# A helical minibinder against a Pseudomonas AMP-dependent synthetase and ligase

The starting design is a 76-residue minibinder that lays two helices against an AMP-dependent synthetase and ligase from Pseudomonas. All structures and binding effects here are computed, not measured, and may be mistaken.

Target, possibly one domain of the protein: MHTGDRSQLDEAGYLRITGRVKDIFKTSKGKYVAPAPIEGKIAKTHWVEQVCLMGSNLDQPLALVELSPAARQQPRELLGQSLAEHLHAVNQRLEAHERVSHFYLVSEAWTVDNGSMTPTMKIRRNVLEMRYAEVIAGLPGEQVIVWED

Starting binder: SKEEIARMIAIVKAMIPALFKIQDIIEDRLVEAEKEAKKGKKKKAEKKIEKLEKELKIVQIIVRILKKILAILISQ

Co-folded model of the target and the binder:
């Protein structure tokens, strides 16, 4: 979508060619974010199964995170510390407008049976966005790792 | 034995970061192919990107399998 900045339109058009631009969103400050590269960085730990990065009209993106089966077996306090370190490390590799404000740890696994995934093993982003819309709107606070339950 | 299970956990924990490094390489190649598309070689670049995205998906599936194996080993 146009932002009034020709360089941003060019970048959005460029990113659209790559297939990585599918599902790009624009922050409240008018900066485009491509979710897939960031989701890929977040998923590079054995504690994370899947990621859905969101940020349309937010100051900063946030990530819905499905924990891996191994992570679900860990004490929450130790896991939370490890995930906070991981979030910090990921953010060091990102531009300021791309930096992730929170990992929101969902309680329900994302499966084909519960409508969160396609049979081709892709997350259904718009389903998750609808399901967590109120969470997206209301995550203030100091904790960067947030447990849904 | 407990020692054998612990050794297998360590091996899988080492394999997962190694696969992440392969993902980094594929992602870097994707960035380069995206730059080529901007330079006006769109058809060639799109074909390369499609191939690289398929390769990345395969590695991601392997990582997901290893994460499940790790959970099984930890539960022993």
């Amino acid at each position: 979508m146009h932002t009034g900045d020709r360089s941003q339109l060019d970048e959005a058009g460029y990113l659209r060619i790559t297939g990585r631009v599918k599902d790009i969103f624009k922050t409240s400050k008018g900066k485009y974010v491509a979710p897939a590269p960031i989701e890929g960085k977040i998923a590079k730990t054995h504690w994370v199964e899947q990621v859905c990065l969101m940020g349309s009209n937010l100051d900063q993106p946030l990530a819905l995170v499905e924990l891996s089966p191994a992570a679900r077996q860990q004490p929450r306090e130790l896991l939370g510390q490890s995930l906070a370190e991981h979030l910090h490390a990921v953010n060091q590799r990102l531009e300021a407008h791309e930096r992730v404000s929170h990992f929101y740890l969902v309680s329900e696994a994302w499966t084909v049976d519960n409508g969160s995934m396609t049979p081709t093993m892709k997350i259904r982003r718009n389903v998750l966005e609808m399901r967590y819309a109120e969470v997206i709107a209301g995550l203030p606070g100091e904790q960067v790792i947030v447990w849904e339950d | 034995s407990k020692e054998e299970i612990a050794r297998m956990i360590a091996i899988v924990k080492a394999m997962i970061p190694a696969l992440f490094k392969i993902q980094d390489i594929i992602e870097d190649r994707l960035v380069e192919a995206e730059k080529e598309a901007k330079k006006g070689k769109k058809k060639k670049a799109e074909k390369k990107i499609e191939k690289l995205e398929k390769e990345l998906k395969i590695v991601q599936i392997i990582v997901r399998i290893l994460k499940k194996i790790l959970a099984i080993l930890i539960s022993q």

On the binder's first helix, Phe20, Gln23, Asp24 and Glu27 gather around target Lys44. On the second, Arg64 pairs with target Glu49, Lys67 hydrogen-bonds to the backbone of target Ala43, Thr45 and Val48, and Ala71 rests on target Pro69 and Ala70.

Each step makes replacements in the parent, the best design so far, and they are dropped unless a new parent is named. Residues belong to the binder unless marked as the target's.

## Around target Lys44 and Glu49

Problem: Leu30 has no steady contact, Glu46 rests on target Ile17, and Arg64 pairs with target Glu49. What follows from leucine 30 to tyrosine, glutamate 46 to leucine and arginine 64 to asparagine?

Solution: The step is predicted to be deleterious, and no reliable pose emerges. Losing the Arg64 salt bridge is one possible cause.

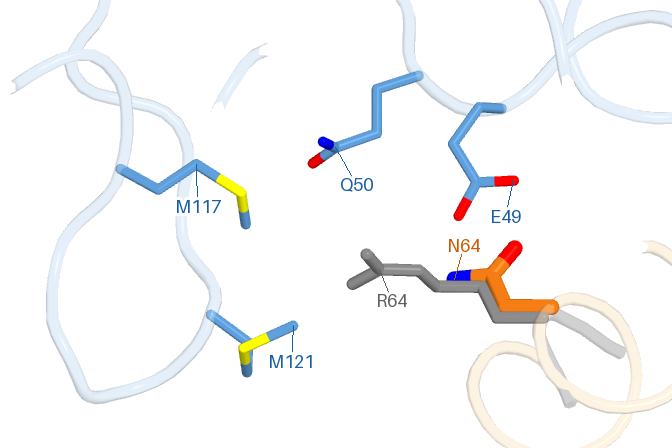
Arginine 64 (gray) to asparagine (orange), overlaid on the parent's pose, with target Glu49, Gln50 and Met121 in blue. Each close-up shows one of several predicted models, with close polar atoms joined by dashes; the text goes by what most predictions agree on, which may be fewer bonds.

Problem: Asp24 forms a salt bridge with target Lys44, while Glu50 and Gln60 lack steady partners. How do aspartate 24 to asparagine, glutamate 50 to lysine and glutamine 60 to tyrosine fare?

Solution: Together they are predicted to be beneficial, giving a new parent. Asn24 hydrogen-bonds to target Lys44, the pose shifts, and Pro17 meets target His46. Lys50 and Tyr60 make no steady contact, and no replacement can be credited alone.

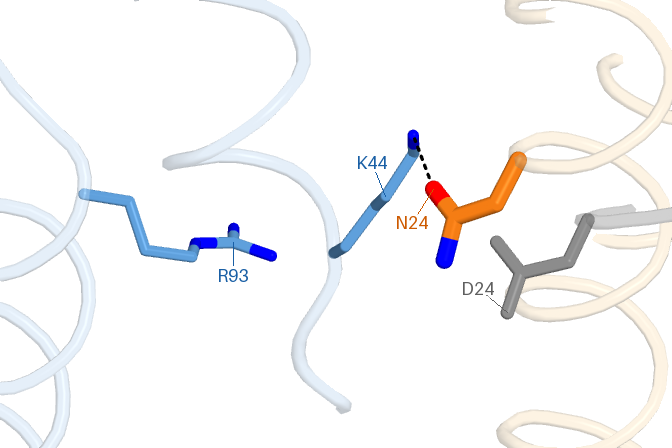
Aspartate 24 to asparagine, with target Lys44 and Arg93.

Problem: Phe20 lies against target Lys44 and Thr45, and Arg64 pairs with target Glu49. What about phenylalanine 20 to tyrosine with arginine 64 to lysine?

Solution: The pair is predicted to be strongly deleterious, leaving the binder's placement uncertain. The added hydroxyl may fit poorly, or lysine may imitate arginine badly.

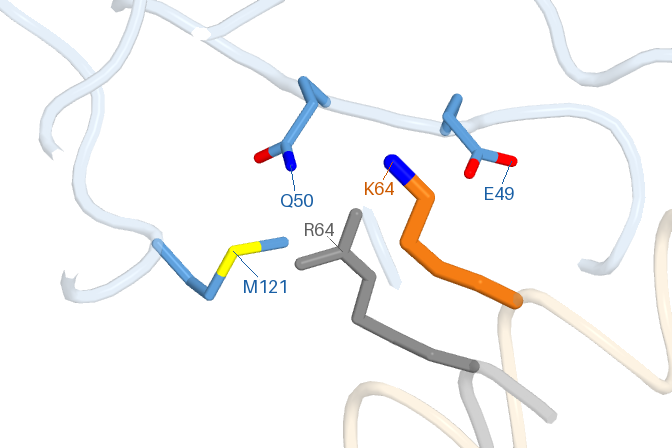
Arginine 64 to lysine, with target Glu49, Gln50 and Met121.

Problem: Lys67 bonds to the target backbone, and Ile74 grazes target Ala70, Gln73 and Gln74. What do lysine 67 to glutamine and isoleucine 74 to threonine do?

Solution: A strongly deleterious effect is predicted, without a dependable pose. A neutral amide may be unable to engage backbone carbonyls as lysine's charged amine does.

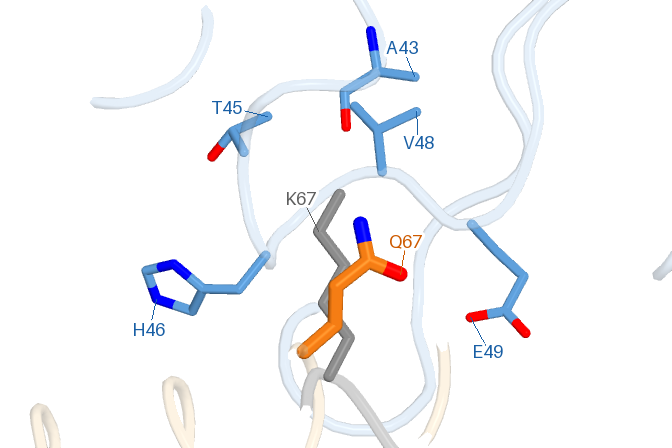
Lysine 67 to glutamine, with target Ala43, Thr45 and Val48.

Problem: Gln23 now only brushes target Lys44. What comes of glutamine 23 to methionine?

Solution: This is predicted to be deleterious, and the pose becomes unclear. So light a contact does not explain the result.

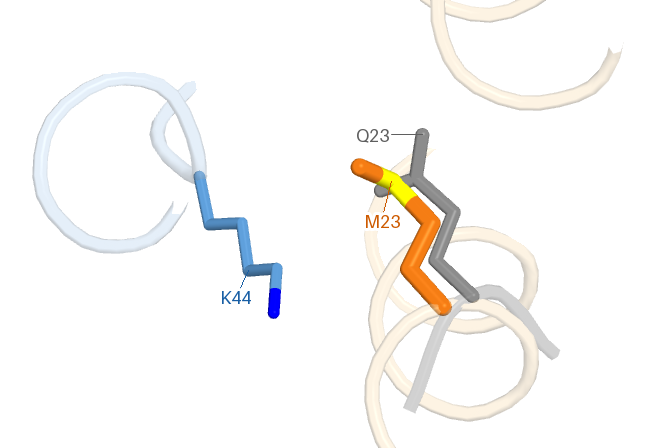
Glutamine 23 to methionine, with target Lys44.

## The flanks near target Arg16 and Ala70

Problem: Glu34 skims target Arg16, Ile17 and Thr18, and Glu53 forms a salt bridge with that arginine. How do glutamate 34 to aspartate and glutamate 53 to glutamine fare?

Solution: They are predicted to be deleterious, with no trustworthy placement. Shortening one acid and neutralizing the other may reduce attraction to target Arg16.

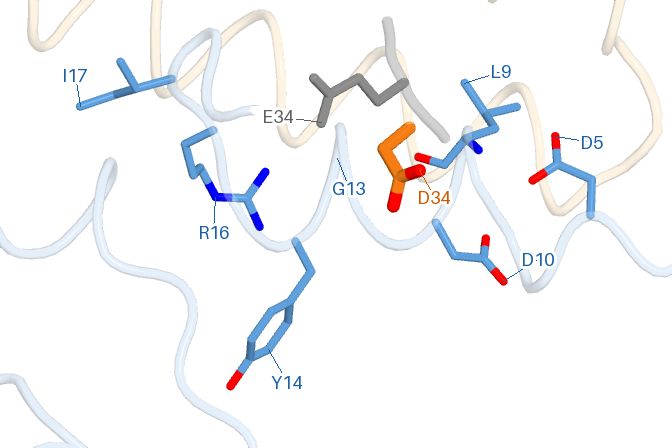
Glutamate 34 to aspartate, with target Tyr14, Arg16 and Ile17.

Problem: Asn24 bonds to target Lys44; Ala71 rests on target Pro69 and Ala70, its backbone bonding to target Gln73. What about asparagine 24 to arginine with alanine 71 to glycine?

Solution: The combination is predicted to be strongly deleterious, and its pose is unresolved. Arginine might be repelled by target Lys44, though this step cannot separate the replacements.

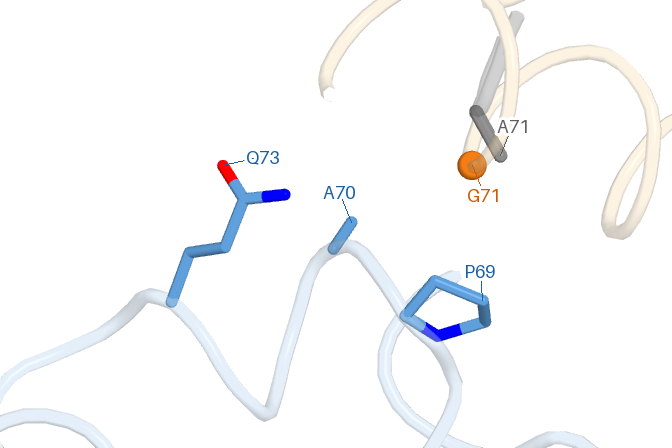
Alanine 71 to glycine, with target Pro69, Ala70 and Gln73.

Problem: Glu34 skims target Arg16 through Thr18, Lys42 grazes target Gln8, and Lys57 has no steady partner. What follows from glutamate 34 to isoleucine, lysine 42 to leucine and lysine 57 to aspartate?

Solution: These are predicted to be strongly deleterious, yielding no reliable pose. The faint original contacts leave the cause unclear.

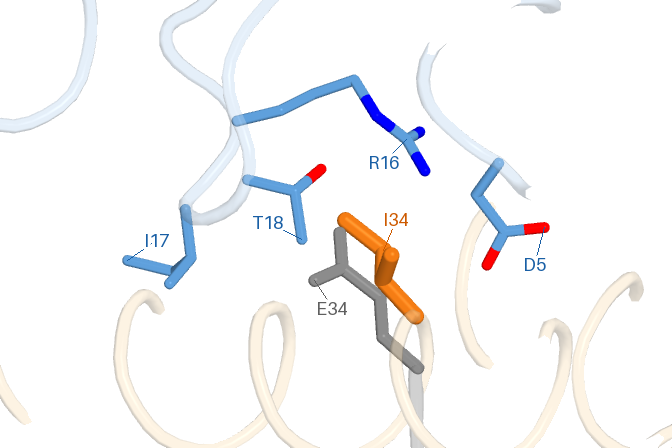
Glutamate 34 to isoleucine, overlaid on the parent's pose, with target Arg16, Ile17 and Thr18.

Problem: Phe20 covers target Lys44 and Thr45, while Val59 makes no lasting contact. What do phenylalanine 20 to isoleucine and valine 59 to threonine do?

Solution: The predicted effect is strongly deleterious, and placement is uncertain. Isoleucine may miss the ring's broad packing, or threonine may unsettle the binder's fold.

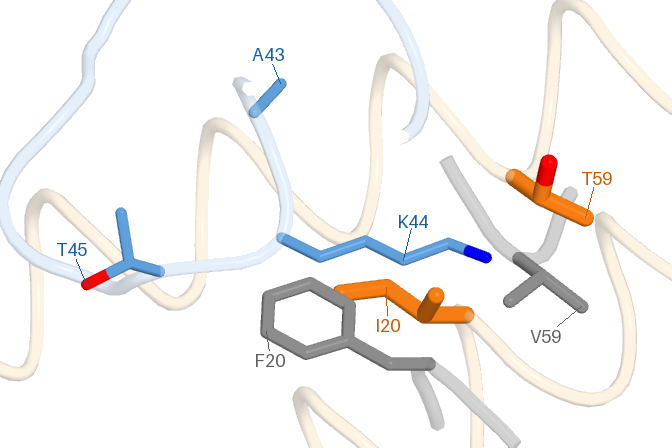
Phenylalanine 20 to isoleucine and valine 59 to threonine, with target Ala43, Lys44 and Thr45.

Problem: Lys57 has no steady target contact. How does lysine 57 to tryptophan fare?

Solution: It is predicted to be neutral, so the parent stays. In a shifted pose, Trp57 meets target Lys122 and Arg64 meets target Gln50, but Leu70 leaves target Ala70. The gains and the loss may cancel.

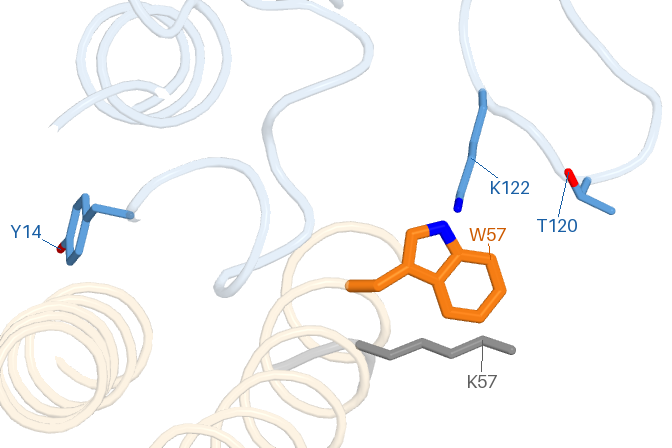
Lysine 57 to tryptophan, with target Tyr14, Thr120 and Lys122.

Problem: Glu34 lightly touches target Arg16 through Thr18. What does glutamate 34 to tyrosine do alone?

Solution: It is predicted to be strongly deleterious, with no dependable pose. Glutamate's charge and reach may matter more than its light contacts suggest.

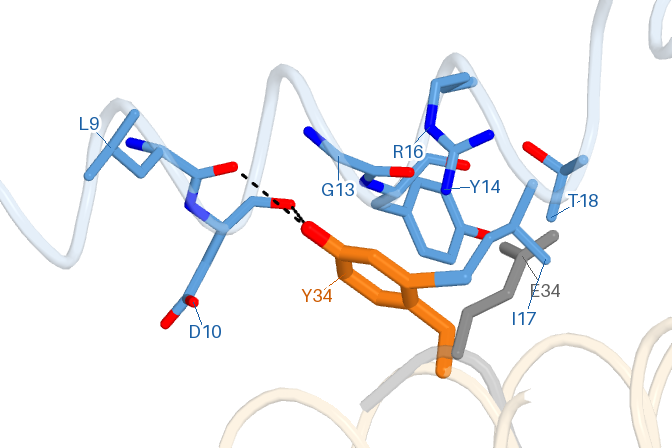
Glutamate 34 to tyrosine, with target Tyr14, Arg16, Ile17 and Thr18.

Problem: Ala71 sits against target Pro69 and Ala70 and bonds to target Gln73. What about alanine 71 to glycine by itself?

Solution: This replacement is predicted to be beneficial and makes a new parent. Gly71 gives up the packing but keeps its backbone bond. Ile74 settles on target Ala70, Lys68 pairs with target Glu49, and Glu34 meets target Leu15. Removing the methyl may let the helix seat better, which points to Arg24 as the earlier pairing's likely liability.

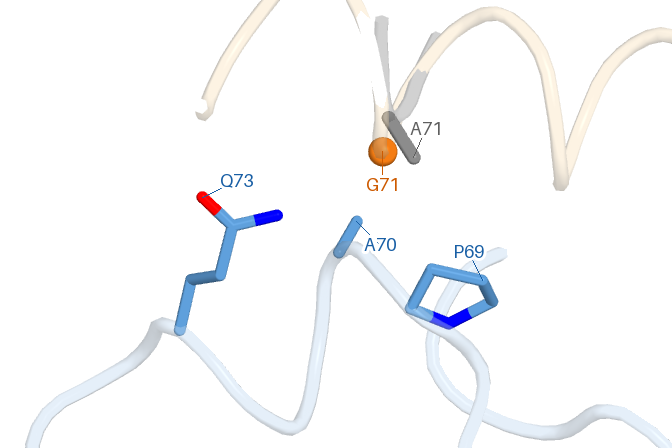
Alanine 71 to glycine, with target Pro69, Ala70 and Gln73.

## Along both binder helices

Problem: Leu30 now rests on target Ile17, and Arg64 engages target Glu49 and Gln50. What follows from leucine 30 to isoleucine and arginine 64 to lysine?

Solution: The step is predicted to be deleterious. Ile30 loses contact, Lys64 lies against target Met121 instead, and Glu34 releases target Leu15 and Arg16. The missing salt bridge at position 64 is a plausible cause.

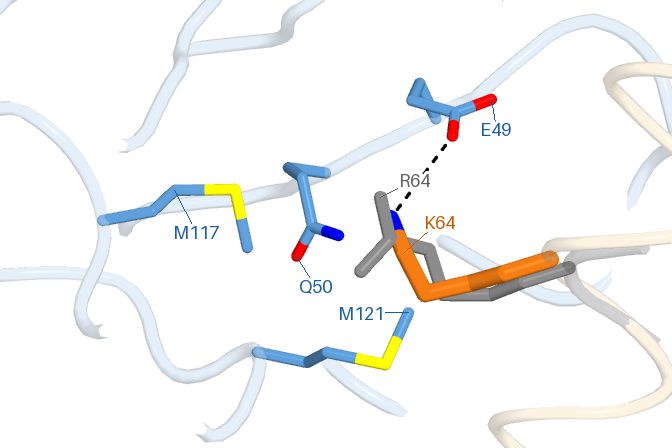
Arginine 64 to lysine, with target Glu49, Gln50 and Met121.

Problem: Glu34 touches target Tyr14 and Leu15 and bonds to the backbone of target Arg16 and Ile17. Ile49 has no steady partner, and Ser75's backbone bonds to target Gln73. What about glutamate 34 to proline, isoleucine 49 to valine and serine 75 to asparagine?

Solution: A strongly deleterious effect is predicted. Pro34 and Val49 lack steady contacts, and Asn75 only grazes target Pro69 and Gln73. The pose shifts: Gln23 and Arg64 gain bonds to the target backbone, but the Arg64 salt bridge goes, as do contacts from Leu30 and Leu70. Proline may distort the first helix.

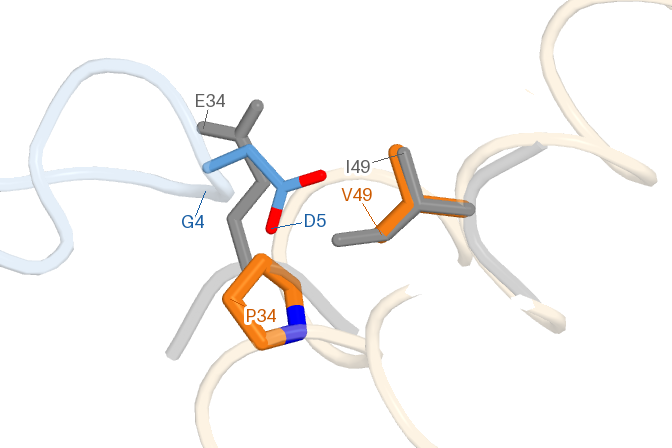
Glutamate 34 to proline and isoleucine 49 to valine, with the parent overlaid on the new pose beside target Gly4 and Asp5.

Problem: Glu34 engages target Tyr14 through Ile17, Lys38 brushes target Glu11, Tyr14 and Leu15, and Lys68 pairs with target Glu49. How do glutamate 34 to tryptophan, lysine 38 to valine and lysine 68 to tyrosine fare?

Solution: They are predicted to be deleterious. Trp34 bonds to the backbone of target Gly13 and touches target Ile17, and Val31 meets target Tyr14, but Val38 and Tyr68 find no steady partners. The new packing may not repay the lost polar contacts.

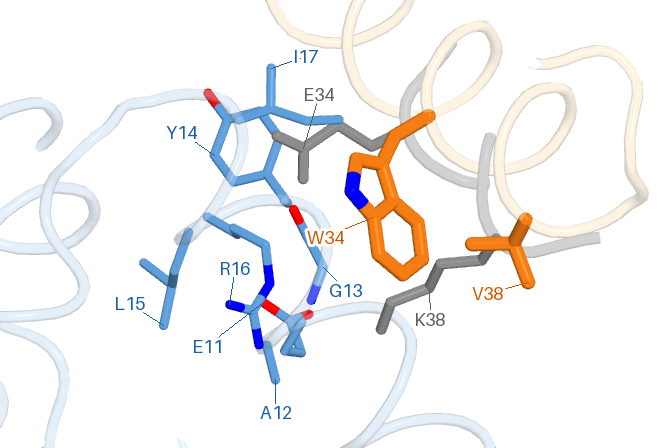
Glutamate 34 to tryptophan and lysine 38 to valine, with target Glu11 through Ile17.

Problem: Arg64 engages target Glu49 and Gln50, Lys67 bonds to the target backbone, and Ile74 rests on target Ala70 and Gln73. What comes of arginine 64 to asparagine, lysine 67 to phenylalanine and isoleucine 74 to asparagine?

Solution: The set is predicted to be strongly deleterious and cannot be placed reliably. It probably strips the second helix of several anchors at once.

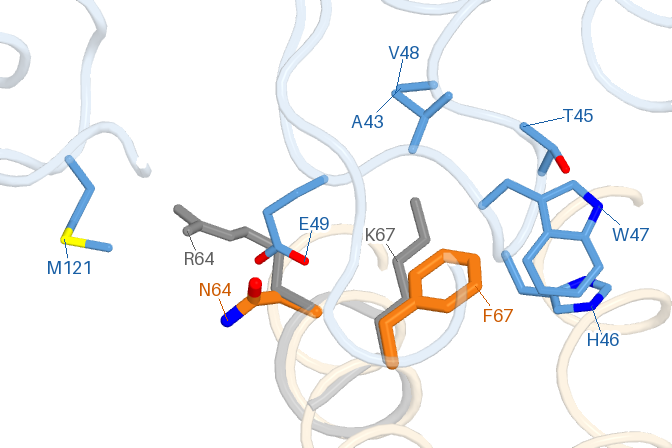
Lysine 67 to phenylalanine and arginine 64 to asparagine, overlaid on the parent's pose, with target Ala43, Thr45, Val48 and Glu49.

Problem: Lys13 grazes target His46, and Leu30 lies against target Ile17. What do lysine 13 to isoleucine and leucine 30 to isoleucine do?

Solution: Together they are predicted to be strongly beneficial, giving a new parent. Ile13's backbone bonds to target His46, while Ile30 has no steady contact. Glu34 trades target Leu15 and Arg16 for a salt bridge with target Arg20, and Leu70 leaves target His46. The first helix may sit better, though neither replacement is tested alone.

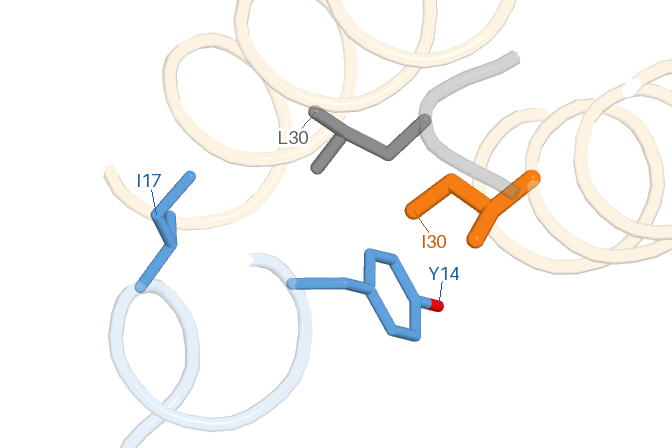
Leucine 30 to isoleucine, with target Tyr14 and Ile17.

Problem: Glu27 pairs with target Lys44, Lys68 now skims target Pro69, and Leu70 rests on target Ala70. What about glutamate 27 to tyrosine, lysine 68 to tyrosine and leucine 70 to methionine?

Solution: The predicted effect is strongly deleterious, with the pose unresolved. Removing the salt bridge to target Lys44 may contribute.

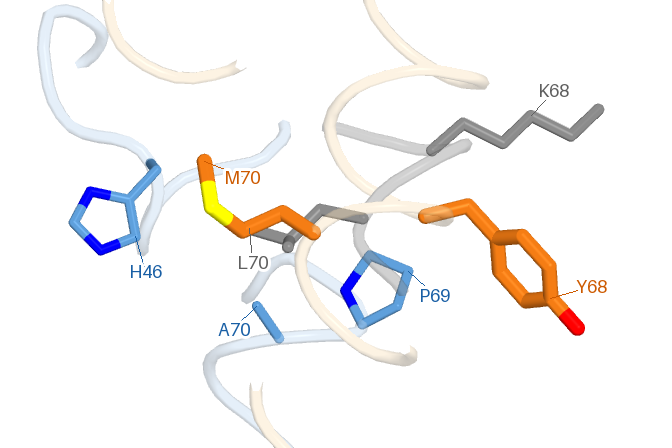
Leucine 70 to methionine and lysine 68 to tyrosine, with target His46, Pro69 and Ala70.

Problem: Ile30 lacks a steady partner, while Lys67 bonds to the target backbone and leans on target His46. How do isoleucine 30 to aspartate and lysine 67 to tyrosine fare?

Solution: They are predicted to be strongly deleterious, and no dependable pose results. Tyrosine probably cannot reproduce lysine's bonds, and aspartate may destabilize the first helix.

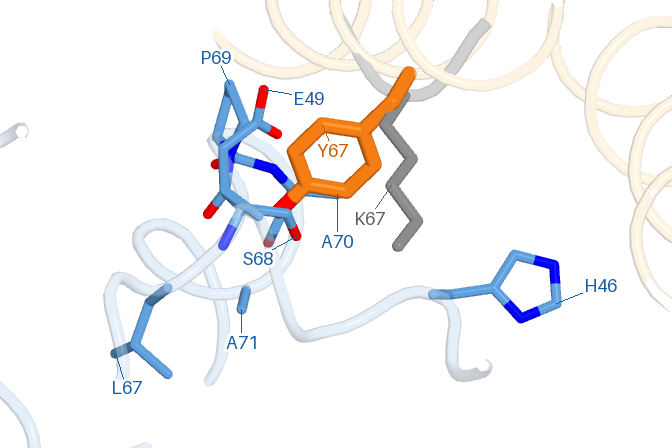
Lysine 67 to tyrosine, overlaid on the parent's pose, with target His46, Glu49 and Pro69.

## The whole interface

The best design, predicted to be far better than the start, carries Ile13, Asn24, Ile30, Lys50, Tyr60 and Gly71.

Its sequence: SKEEIARMIAIVIAMIPALFKIQNIIEDRIVEAEKEAKKGKKKKAEKKIKKLEKELKIVYIIVRILKKILGILISQ

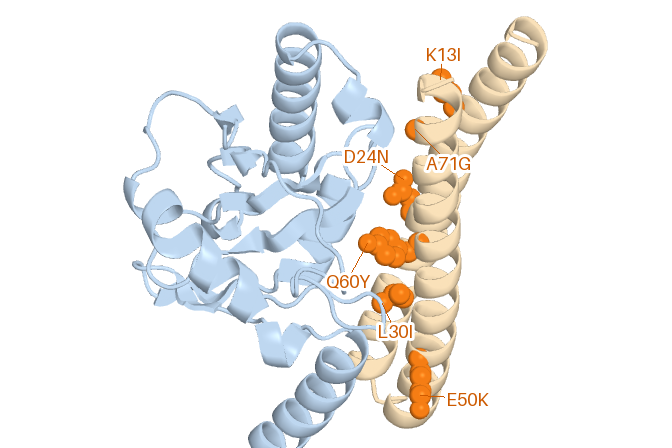
The final complex, with the target pale blue, the binder pale orange and side chains that differ from the start as orange spheres.

The predictions favor a binder that grips target Ala43 through Glu49 with both helices. The first offers nonpolar Ile16 and Pro17 and the backbone of Ile13 to target His46, and surrounds target Lys44 with aromatic Phe20, the amides Gln23 and Asn24, and acidic Glu27. The second supplies Arg64 for target Glu49 and the amine of Lys67 for the target backbone. On the flanks, they favor glutamate at 34, near target Arg20, and glycine at 71, with hydrophobic Leu70 and Ile74 against target Ala70.

The predictions disfavor methionine at 23 and tyrosine at 34, each tested alone. On evidence from combined replacements only, they also argue against arginine at 24, other substitutes for Glu34, and giving up Phe20, Glu27, Arg64 or Lys67.